Minibinder variants against a phage XkdN-like protein

Target, a phage XkdN-like protein from Bacillota (possibly a single domain): MRYTALKSCRIGGKNYNKGDIIQPDELSAYEGLKLVRYGILCELPINAEEMVEPIQFVVSIPILSQDGKSINCTADDVTEIFRVLQMSATDAAEYIKNINSDSVCDVLGAVDTRKTVLAAISKHTTEQEEDSGGDE

Starting binder, 88 residues: SKSSELLSILSDGFEAFIKNPEAAPEFSELIQAIKEKSREELEELGFSPEQAEKIKENARVVEENARSPEEEIISISLSVAIILAQNR

The predicted pose of the binder on its target:
């Protein structure tokens, strides 16, 4: 991942000015993400190499509280789970109304401990079952 | 807090990893290091004894069930994130 400097900065002993390009070998991926978060760097726009079709995968997430249970999640599902875990209980409970993935709701319902979030998941799941009308 | 910052780092690392796994080797290296550390070593990094125990048990289950190295990395990262979120 290449970056551009949003501000004058010093990385790995090199000085950069606003607009300079920073190559991926000049800093670790974690340093790059931190500096983007702090507003010092910006990820460069997706180019032809990064426009390759997104990796499609399904991961099996084990639920330790329910022995032998695993839940298949797509990359989008995992992204949503990370997003909800970073929210306050109030914000997460509101956000859950926008989640359409059964897998996301199943994982969160099994692992989240915040009562407001668990209640929102249960209510949302019930409402989706009423709306689907479909066969499982 | 330190837990909230670590959770954000894991989330950002995951996003970089799924865009291009080959461009973000440090994320996979971090997750492999967590998988390989002992419970005591995790405690030295700042995890509570309870967190360290859960991380090790989750990593063992993931290792037994993962169908690819990418699935293992993603599953371990999420399990650590869950443990961090549960203690905030």
């Amino acid at each position: 991942m290449r970056y551009t400097a949003l501000k004058s900065c010093r990385i790995g002993g090199k000085n950069y000015n606003k607009g300079d390009i920073i190559q991926p070998d000049e800093l670790s991926a974690y340093e790059g993400l931190k500096l983007v978060r702090y507003g010092i760097l910006c990820e460069l726009p997706i180019n032809a190499e990064e426009m390759v079709e997104p990796i499609q995968f399904v991961v099996s997430i084990p639920i330790l509280s329910q022995d032998g249970k695993s839940i298949n999640c797509t990359a989008d599902d995992v992204t949503e789970i990370f997003r909800v875990l970073q929210m306050s209980a109030t914000d997460a409970a509101e956000y859950i109304k926008n989640i359409n993935s059964d897998s996301v709701c199943d994982v969160l319902g099994a692992v989240d401990t915040r009562k407001t979030v668990l209640a929102a998941i249960s209510k949302h799941t019930t409402e989706q079952e009423e709306d689907s009308g479909g066969d499982e | 807090s330190k837990s909230s910052e670590l959770l954000s780092i894991l989330s950002d690392g995951f996003e970089a990893f799924i865009k291009n796994p080959e461009a973000a080797p440090e994320f996979s290296e971090l997750i492999q290091a967590i998988k390989e550390k002992s419970r005591e070593e995790l405690e030295e990094l700042g995890f509570s004894p309870e967190q360290a125990e859960k991380i090790k048990e989750n990593a063992r289950v993931v290792e037994e069930n993962a169908r690819s190295p990418e699935e293992e990395i993603i599953s371990i990262s999420l399990s650590v994130a869950i443990i961090l979120a549960q203690n905030r």

The site is largely hydrophobic. Target helices supply Ala75, Val78, Thr79, Ile81, Phe82, Leu85, Gln86 and Val111, beside a strand running from Val58 to Pro62 and loop residues Leu64, Thr113 and Arg114. The binder meets it with helices 1, 4 and 5. All structures and outcomes here are computed, so real binding may differ.

The first variant carries N58S and S79Q. In the starting baseline, binder Asn58 rests against target Leu64 and Ser79 has no stable contact. The pair is predicted to improve binding and becomes the baseline. The pose shifts, Ser58 still meets Leu64, and Gln79 hydrogen bonds to the backbone of target Pro62, a plausible benefit of its longer reach.

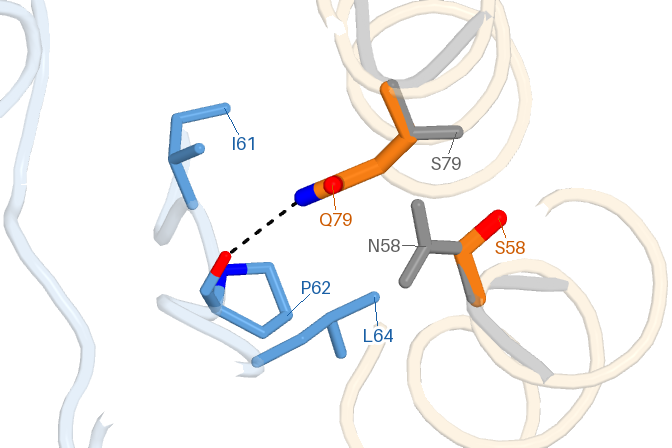
S79Q and N58S near target Ile61, Pro62 and Leu64, with the old binder overlaid on the new pose (old side chains gray, new orange, target blue). Here and below, any dashes link polar atoms that lie close in one sampled model; only those that persist from model to model count as bonds in the text.

The next combines K19V, A81N and R88K. Binder Lys19 is off the interface, Ala81 lies against target Phe82, and Arg88 bonds to the backbone of target Leu85 and Met87. The result is a large predicted loss. Lys88 bonds to the target Gln86 backbone instead, and helix 1 loses packing as the pose moves. Polar Asn81 may be a poor partner for the Phe82 ring.

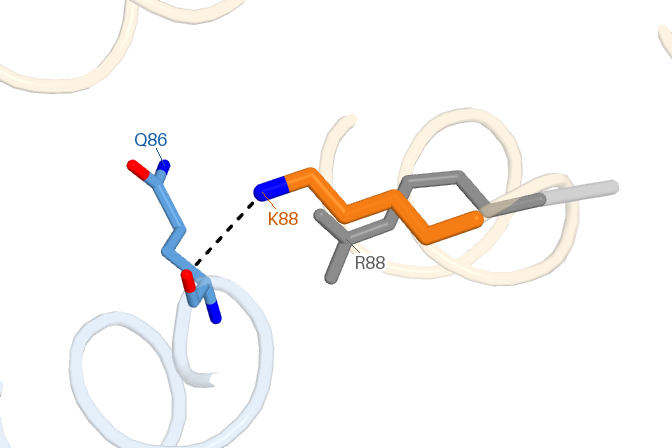
R88K beside target Gln86, with the old binder overlaid on the new pose.

P21Y, S75T, S77F and Q79Y come together. Binder Pro21 makes no contact, Ser75 grazes target Ser60 to Pro62, Ser77 grazes target Phe82, and Gln79 bonds to target Pro62. This variant scores far below the baseline. Thr75, Phe77 and Tyr79 all add contacts, but binder Leu7 and Leu10 lose theirs, so the added bulk may push helix 1 away.

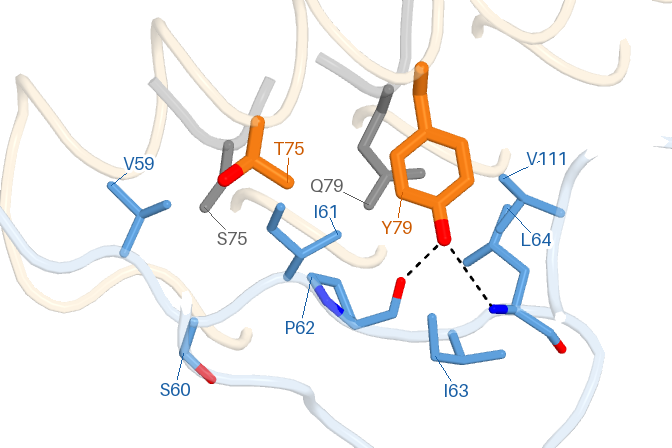
Q79Y and S75T along target Val59 to Leu64, with Val111 also drawn.

L10F, V62A and E71D alter binder Leu10, which touches target Phe82, Val62, which touches target Pro62, and Glu71, which lies on target Val59 and bonds to the Ser60 backbone. They are expected to reduce affinity sharply. Phe10 still meets Phe82 in a shifted pose, but Ala62 loses contact and Asp71 only brushes the strand, probably being too short for the bond.

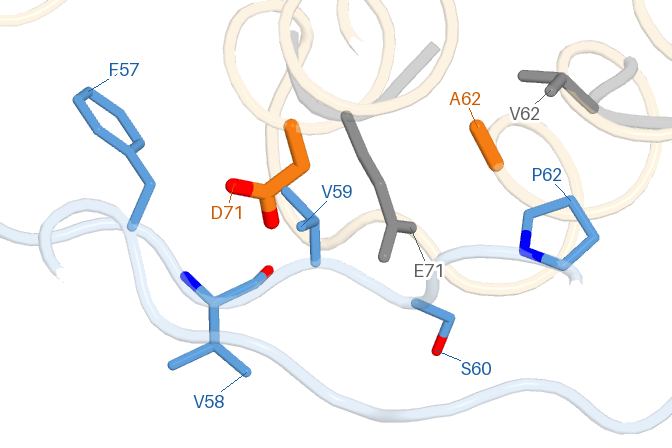
E71D and V62A beside target Phe57 to Ser60 and Pro62.

Another variant has L7Y, V62L, I82F and R88Q. Binder Leu7 contacts target Leu85 and Gln86, Val62 contacts target Pro62, Ile82 contacts target Val111, and Arg88 bonds to target backbone. The set is computed to be highly unfavorable. Both new rings touch more of the target, yet the pose shifts, Gln88 detaches, and binder Leu10, Ser58 and Val61 lose contacts. The rings may be too large for this fit.

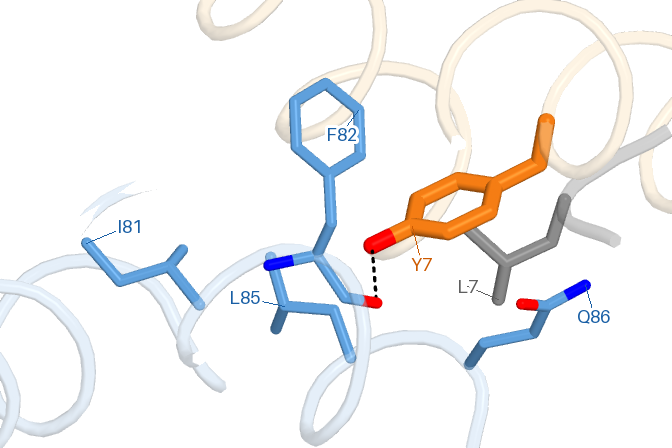
L7Y among target Ile81, Phe82, Leu85 and Gln86.

With E22A, R67K, Q79S and A81G, the residues replaced are binder Glu22, which has no contact, Arg67, which grazes target Val58, Gln79, bonded to target Pro62, and Ala81, against target Phe82. The variant scores below the baseline. The pose moves, and Ser79 and Gly81 hardly reach the target. Lost contact at either could contribute, as could glycine's tendency to loosen helices.

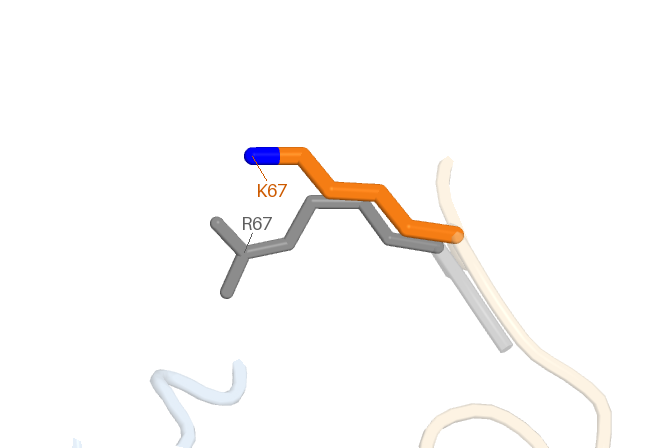
R67K with the old binder overlaid on the new pose and no target residue close enough to draw.

L7I, S8R and N65Q follow. Binder Leu7 sits on target Leu85 and Gln86, Ser8 skims Gln86, and Asn65 has no lasting contact. These mutations are expected to enhance affinity and join the baseline. Ile7 keeps only Gln86 and Arg8 still just skims it. Gln65 now hydrogen bonds to target Ser60 and Ser70 and lies against Pro62, making its extra length the likeliest explanation.

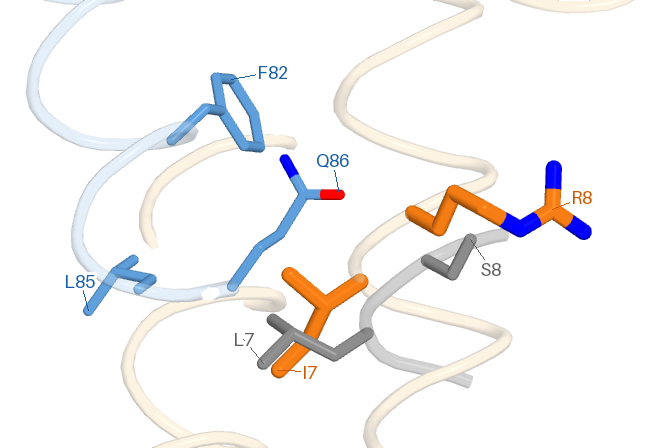
L7I and S8R near target Phe82, Leu85 and Gln86.

F14I, E71L, A81I and Q86H each change an interface residue. Binder Phe14 covers target Ala75, Val78, Thr79 and Phe82, Glu71 bonds to target Ser60, Ala81 meets target Phe82, and Gln86 bonds to the target Val111 backbone while touching Thr113. The predicted loss is large, and no reliable pose emerges. Leucine cannot make glutamate's side-chain bond, but the cause cannot be singled out.

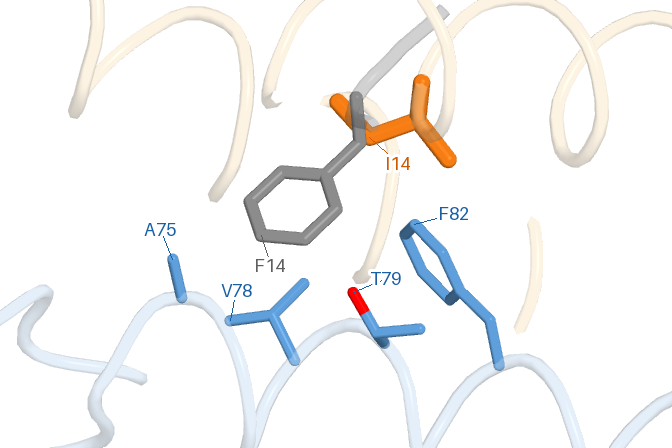
F14I with target Ala75, Val78, Thr79 and Phe82.

Next are Q51T, V61A, E70R and S75A. Binder Gln51 and Glu70 lack stable contacts, Val61 touches target Pro62 and Leu64, and Ser75 skims the target strand. The variant scores above the baseline and replaces it. Ala61 keeps only Pro62, while Thr51, Arg70 and Ala75 make little or no contact. Elsewhere, binder Glu15 gains a hydrogen bond to target Thr79 and Ile74 trades target Val78 for Val58. Small, helix-favoring alanines may let the binder settle, though no mutation is isolated.

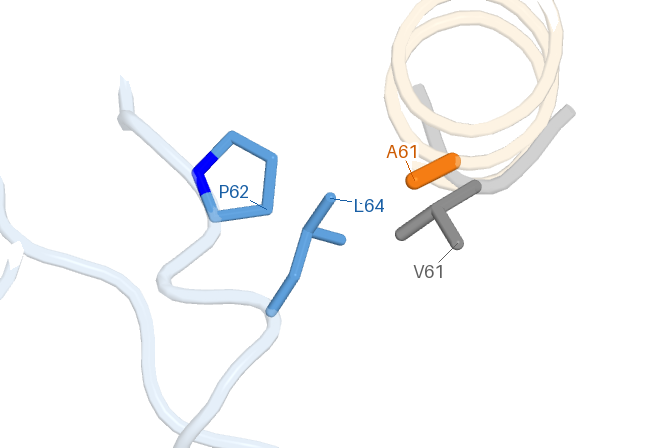
V61A beside target Pro62 and Leu64.

E15Q and Q79M replace binder Glu15, bonded to target Thr79, and Gln79, bonded to target Pro62. Predicted binding is essentially unchanged, and the baseline stays. Gln15 keeps its bond, while Met79 packs against target Pro62 and Leu64, suggesting that nonpolar contact can stand in for the hydrogen bond there.

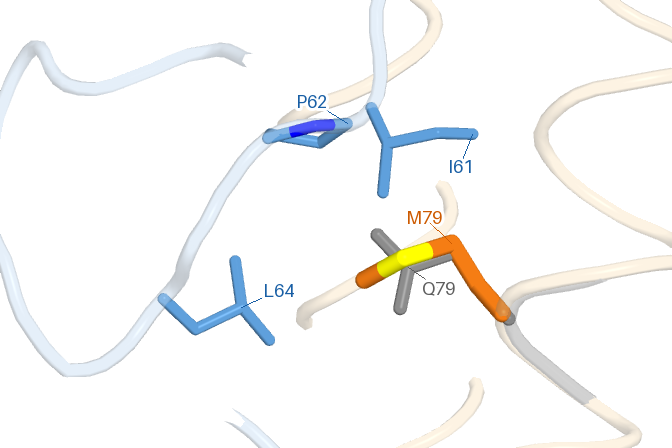
Q79M near target Ile61, Pro62 and Leu64.

L10F, A61E, A81L and I82W enlarge binder Leu10 and Ala81, both against target Phe82, Ala61, against target Pro62, and Ile82, against target Val111. They are predicted to impair binding severely, leaving no dependable pose. Crowding is a reasonable guess, as is the charge of Glu61 beside a nonpolar patch.

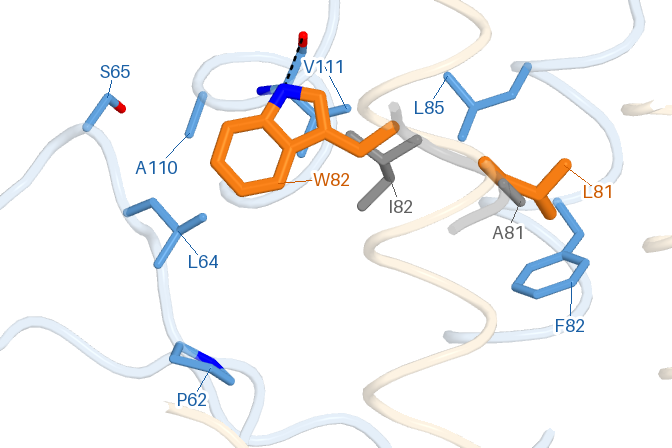
I82W and A81L with target Pro62, Leu64, Phe82, Leu85 and Val111.

I7V, S11H, F14Y and R67D mostly concern helix 1. Binder Ile7 touches target Gln86, Ser11 bonds to it and touches Phe82, Phe14 covers target Ala75, Val78 and Phe82, and Arg67 is free. The variant scores about level with the baseline, which is retained. Val7 and His11 preserve the old contacts, and Tyr14 keeps Val78 and Phe82 while bonding to the Ala75 backbone, so the interface is little disturbed.

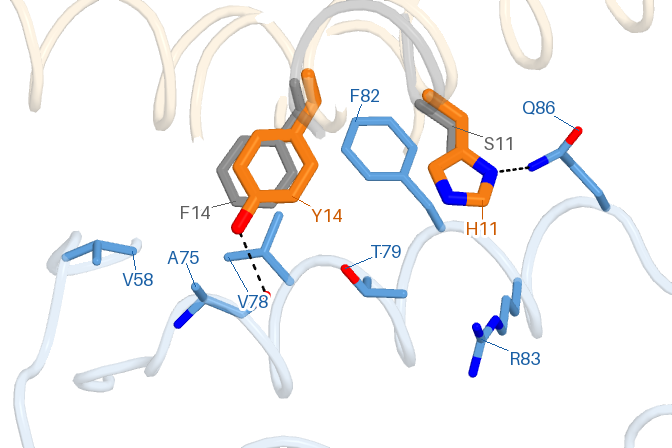
F14Y and S11H near target Ala75, Val78, Phe82 and Gln86.

In I7F, Q86R and R88A, binder Ile7 starts on target Gln86, binder Gln86 on target Val111 and Thr113, and Arg88 on the target Leu85 backbone. A large predicted loss follows. The pose shifts and Phe7 touches more of the target. Arg86 forms a salt bridge with target Asp112, but gives up the Val111 bond and nears positively charged Arg114. Ala88 makes no contact. The lost backbone bonds may outweigh the bridge.

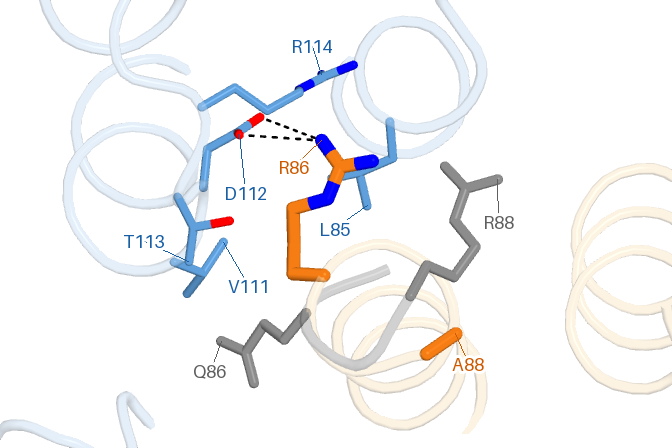
Q86R and R88A near target Leu85 and Val111 to Arg114, with the old binder overlaid on the new pose.

I74W and Q86H replace binder Ile74, on target Val58 and Val59, and Gln86, on target Val111 and Thr113. The pair is computed to be strongly unfavorable. His86 keeps the Val111 bond but loses Thr113. Trp74 reaches target Phe57, Thr74 and Ala75, while binder Glu15 and Glu71 lose their hydrogen bonds, as though the large ring props the interface open.

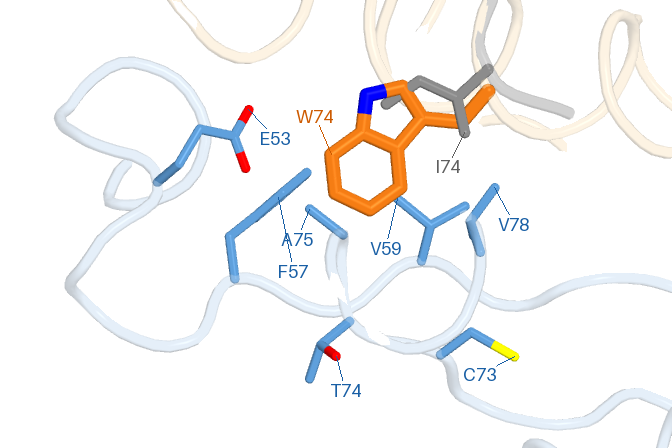
I74W among target Phe57, Val59, Thr74 and Ala75, with the old binder overlaid on the new pose.

I7Q and E15N change binder Ile7, against target Gln86, and Glu15, bonded to target Thr79. The predicted effect is about neutral, so neither is kept. Gln7 makes only glancing contact and Asn15 retains the bond. Close packing at 7 and a charge at 15 both appear dispensable.

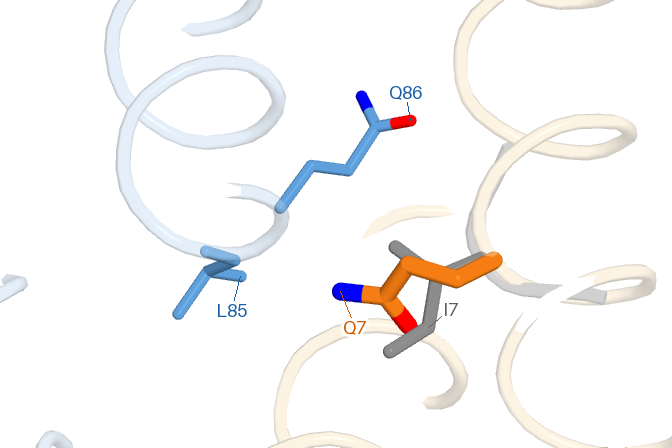
I7Q beside target Leu85 and Gln86.

S11G, I18G and E71Y act on binder Ser11, at target Phe82 and Gln86, Ile18, at target Val58 and Ala75, and Glu71, at target Val59 and Ser60. Affinity is expected to fall steeply. The pose moves, the glycines shed nearly all contact, and Tyr71 lies on target Phe57 and Val59 without the Ser60 bond. The glycines may also destabilize helix 1.

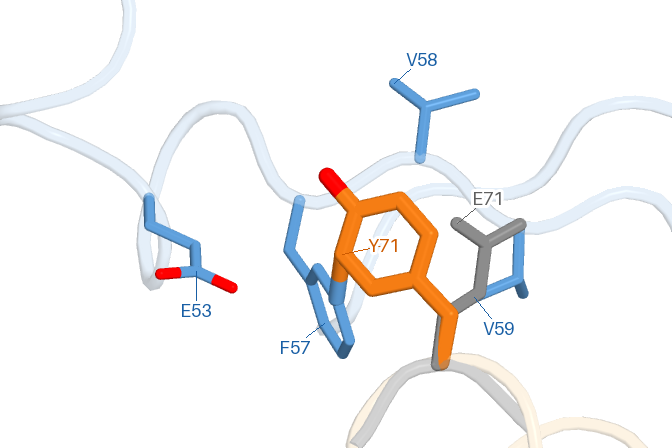
E71Y near target Glu53 and Phe57 to Val59, with the old binder overlaid on the new pose.

S11E, A85M and Q86H involve binder Ser11, at target Phe82 and Gln86, Ala85, at target Leu85, and Gln86, at target Val111 and Thr113. This variant scores far below the baseline. Glu11 keeps serine's contacts and Met85 extends to target Asp112 and Arg114, but His86 lacks the Val111 bond and binder Glu15 leaves target Thr79. Methionine may crowd its neighbor, although His86 also accompanies large predicted losses without it.

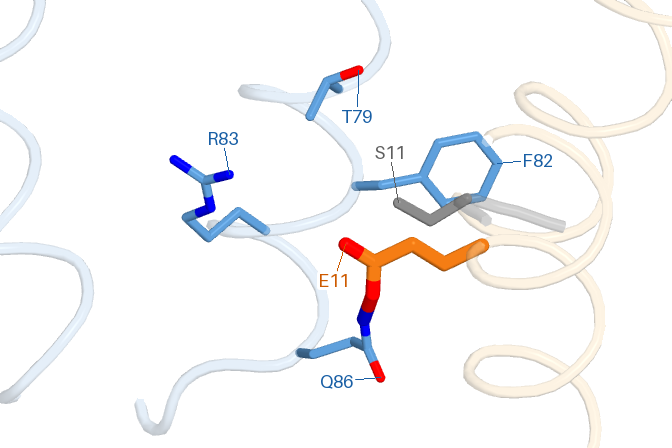
S11E near target Thr79, Phe82, Arg83 and Gln86.

The best design carries L7I, S8R, Q51T, N58S, V61A, N65Q, E70R, S75A and S79Q. It scores far above the start and has a confidently predicted interface.

Final sequence: SKSSELIRILSDGFEAFIKNPEAAPEFSELIQAIKEKSREELEELGFSPETAEKIKESARAVEEQARSPREEIIAISLQVAIILAQNR

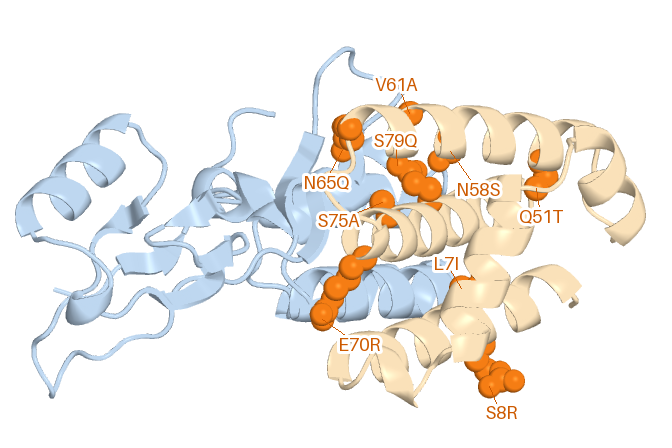
The final complex, with the target pale blue, the binder pale orange and side chains that differ from the start as orange spheres.

Overall, the predictions favor a snug nonpolar core edged with hydrogen bonds, although grouped mutations leave individual roles uncertain. Around target Val78 and Phe82, the binder uses Leu10, an aromatic ring at 14, the never-varied Leu78 and a small Ala81. Binder Ile18 and Ile74 cover the target strand, Ala61 and Val62 meet target Pro62, and Ile82 and Ala85 meet target Val111 and Leu85.

At the edges, the predictions favor long polar side chains: binder Gln65 and Glu71 for target Ser60, and binder Gln86 and Arg88 for the backbone of target Val111 and Leu85. There is more latitude at binder position 79 (glutamine or methionine), 15 (glutamate, glutamine or asparagine), 11 (serine or histidine) and 7 (isoleucine, valine or glutamine).

The changes to avoid are those seen only in predicted losses: rings at binder positions 7, 10, 74, 77, 79 or 82, larger residues at 81 or 85, glycine in the interface helices, and the replacements tried for Val62, Glu71, Gln86 and Arg88. Extra contacts from a bulky side chain repeatedly come with lost contacts elsewhere.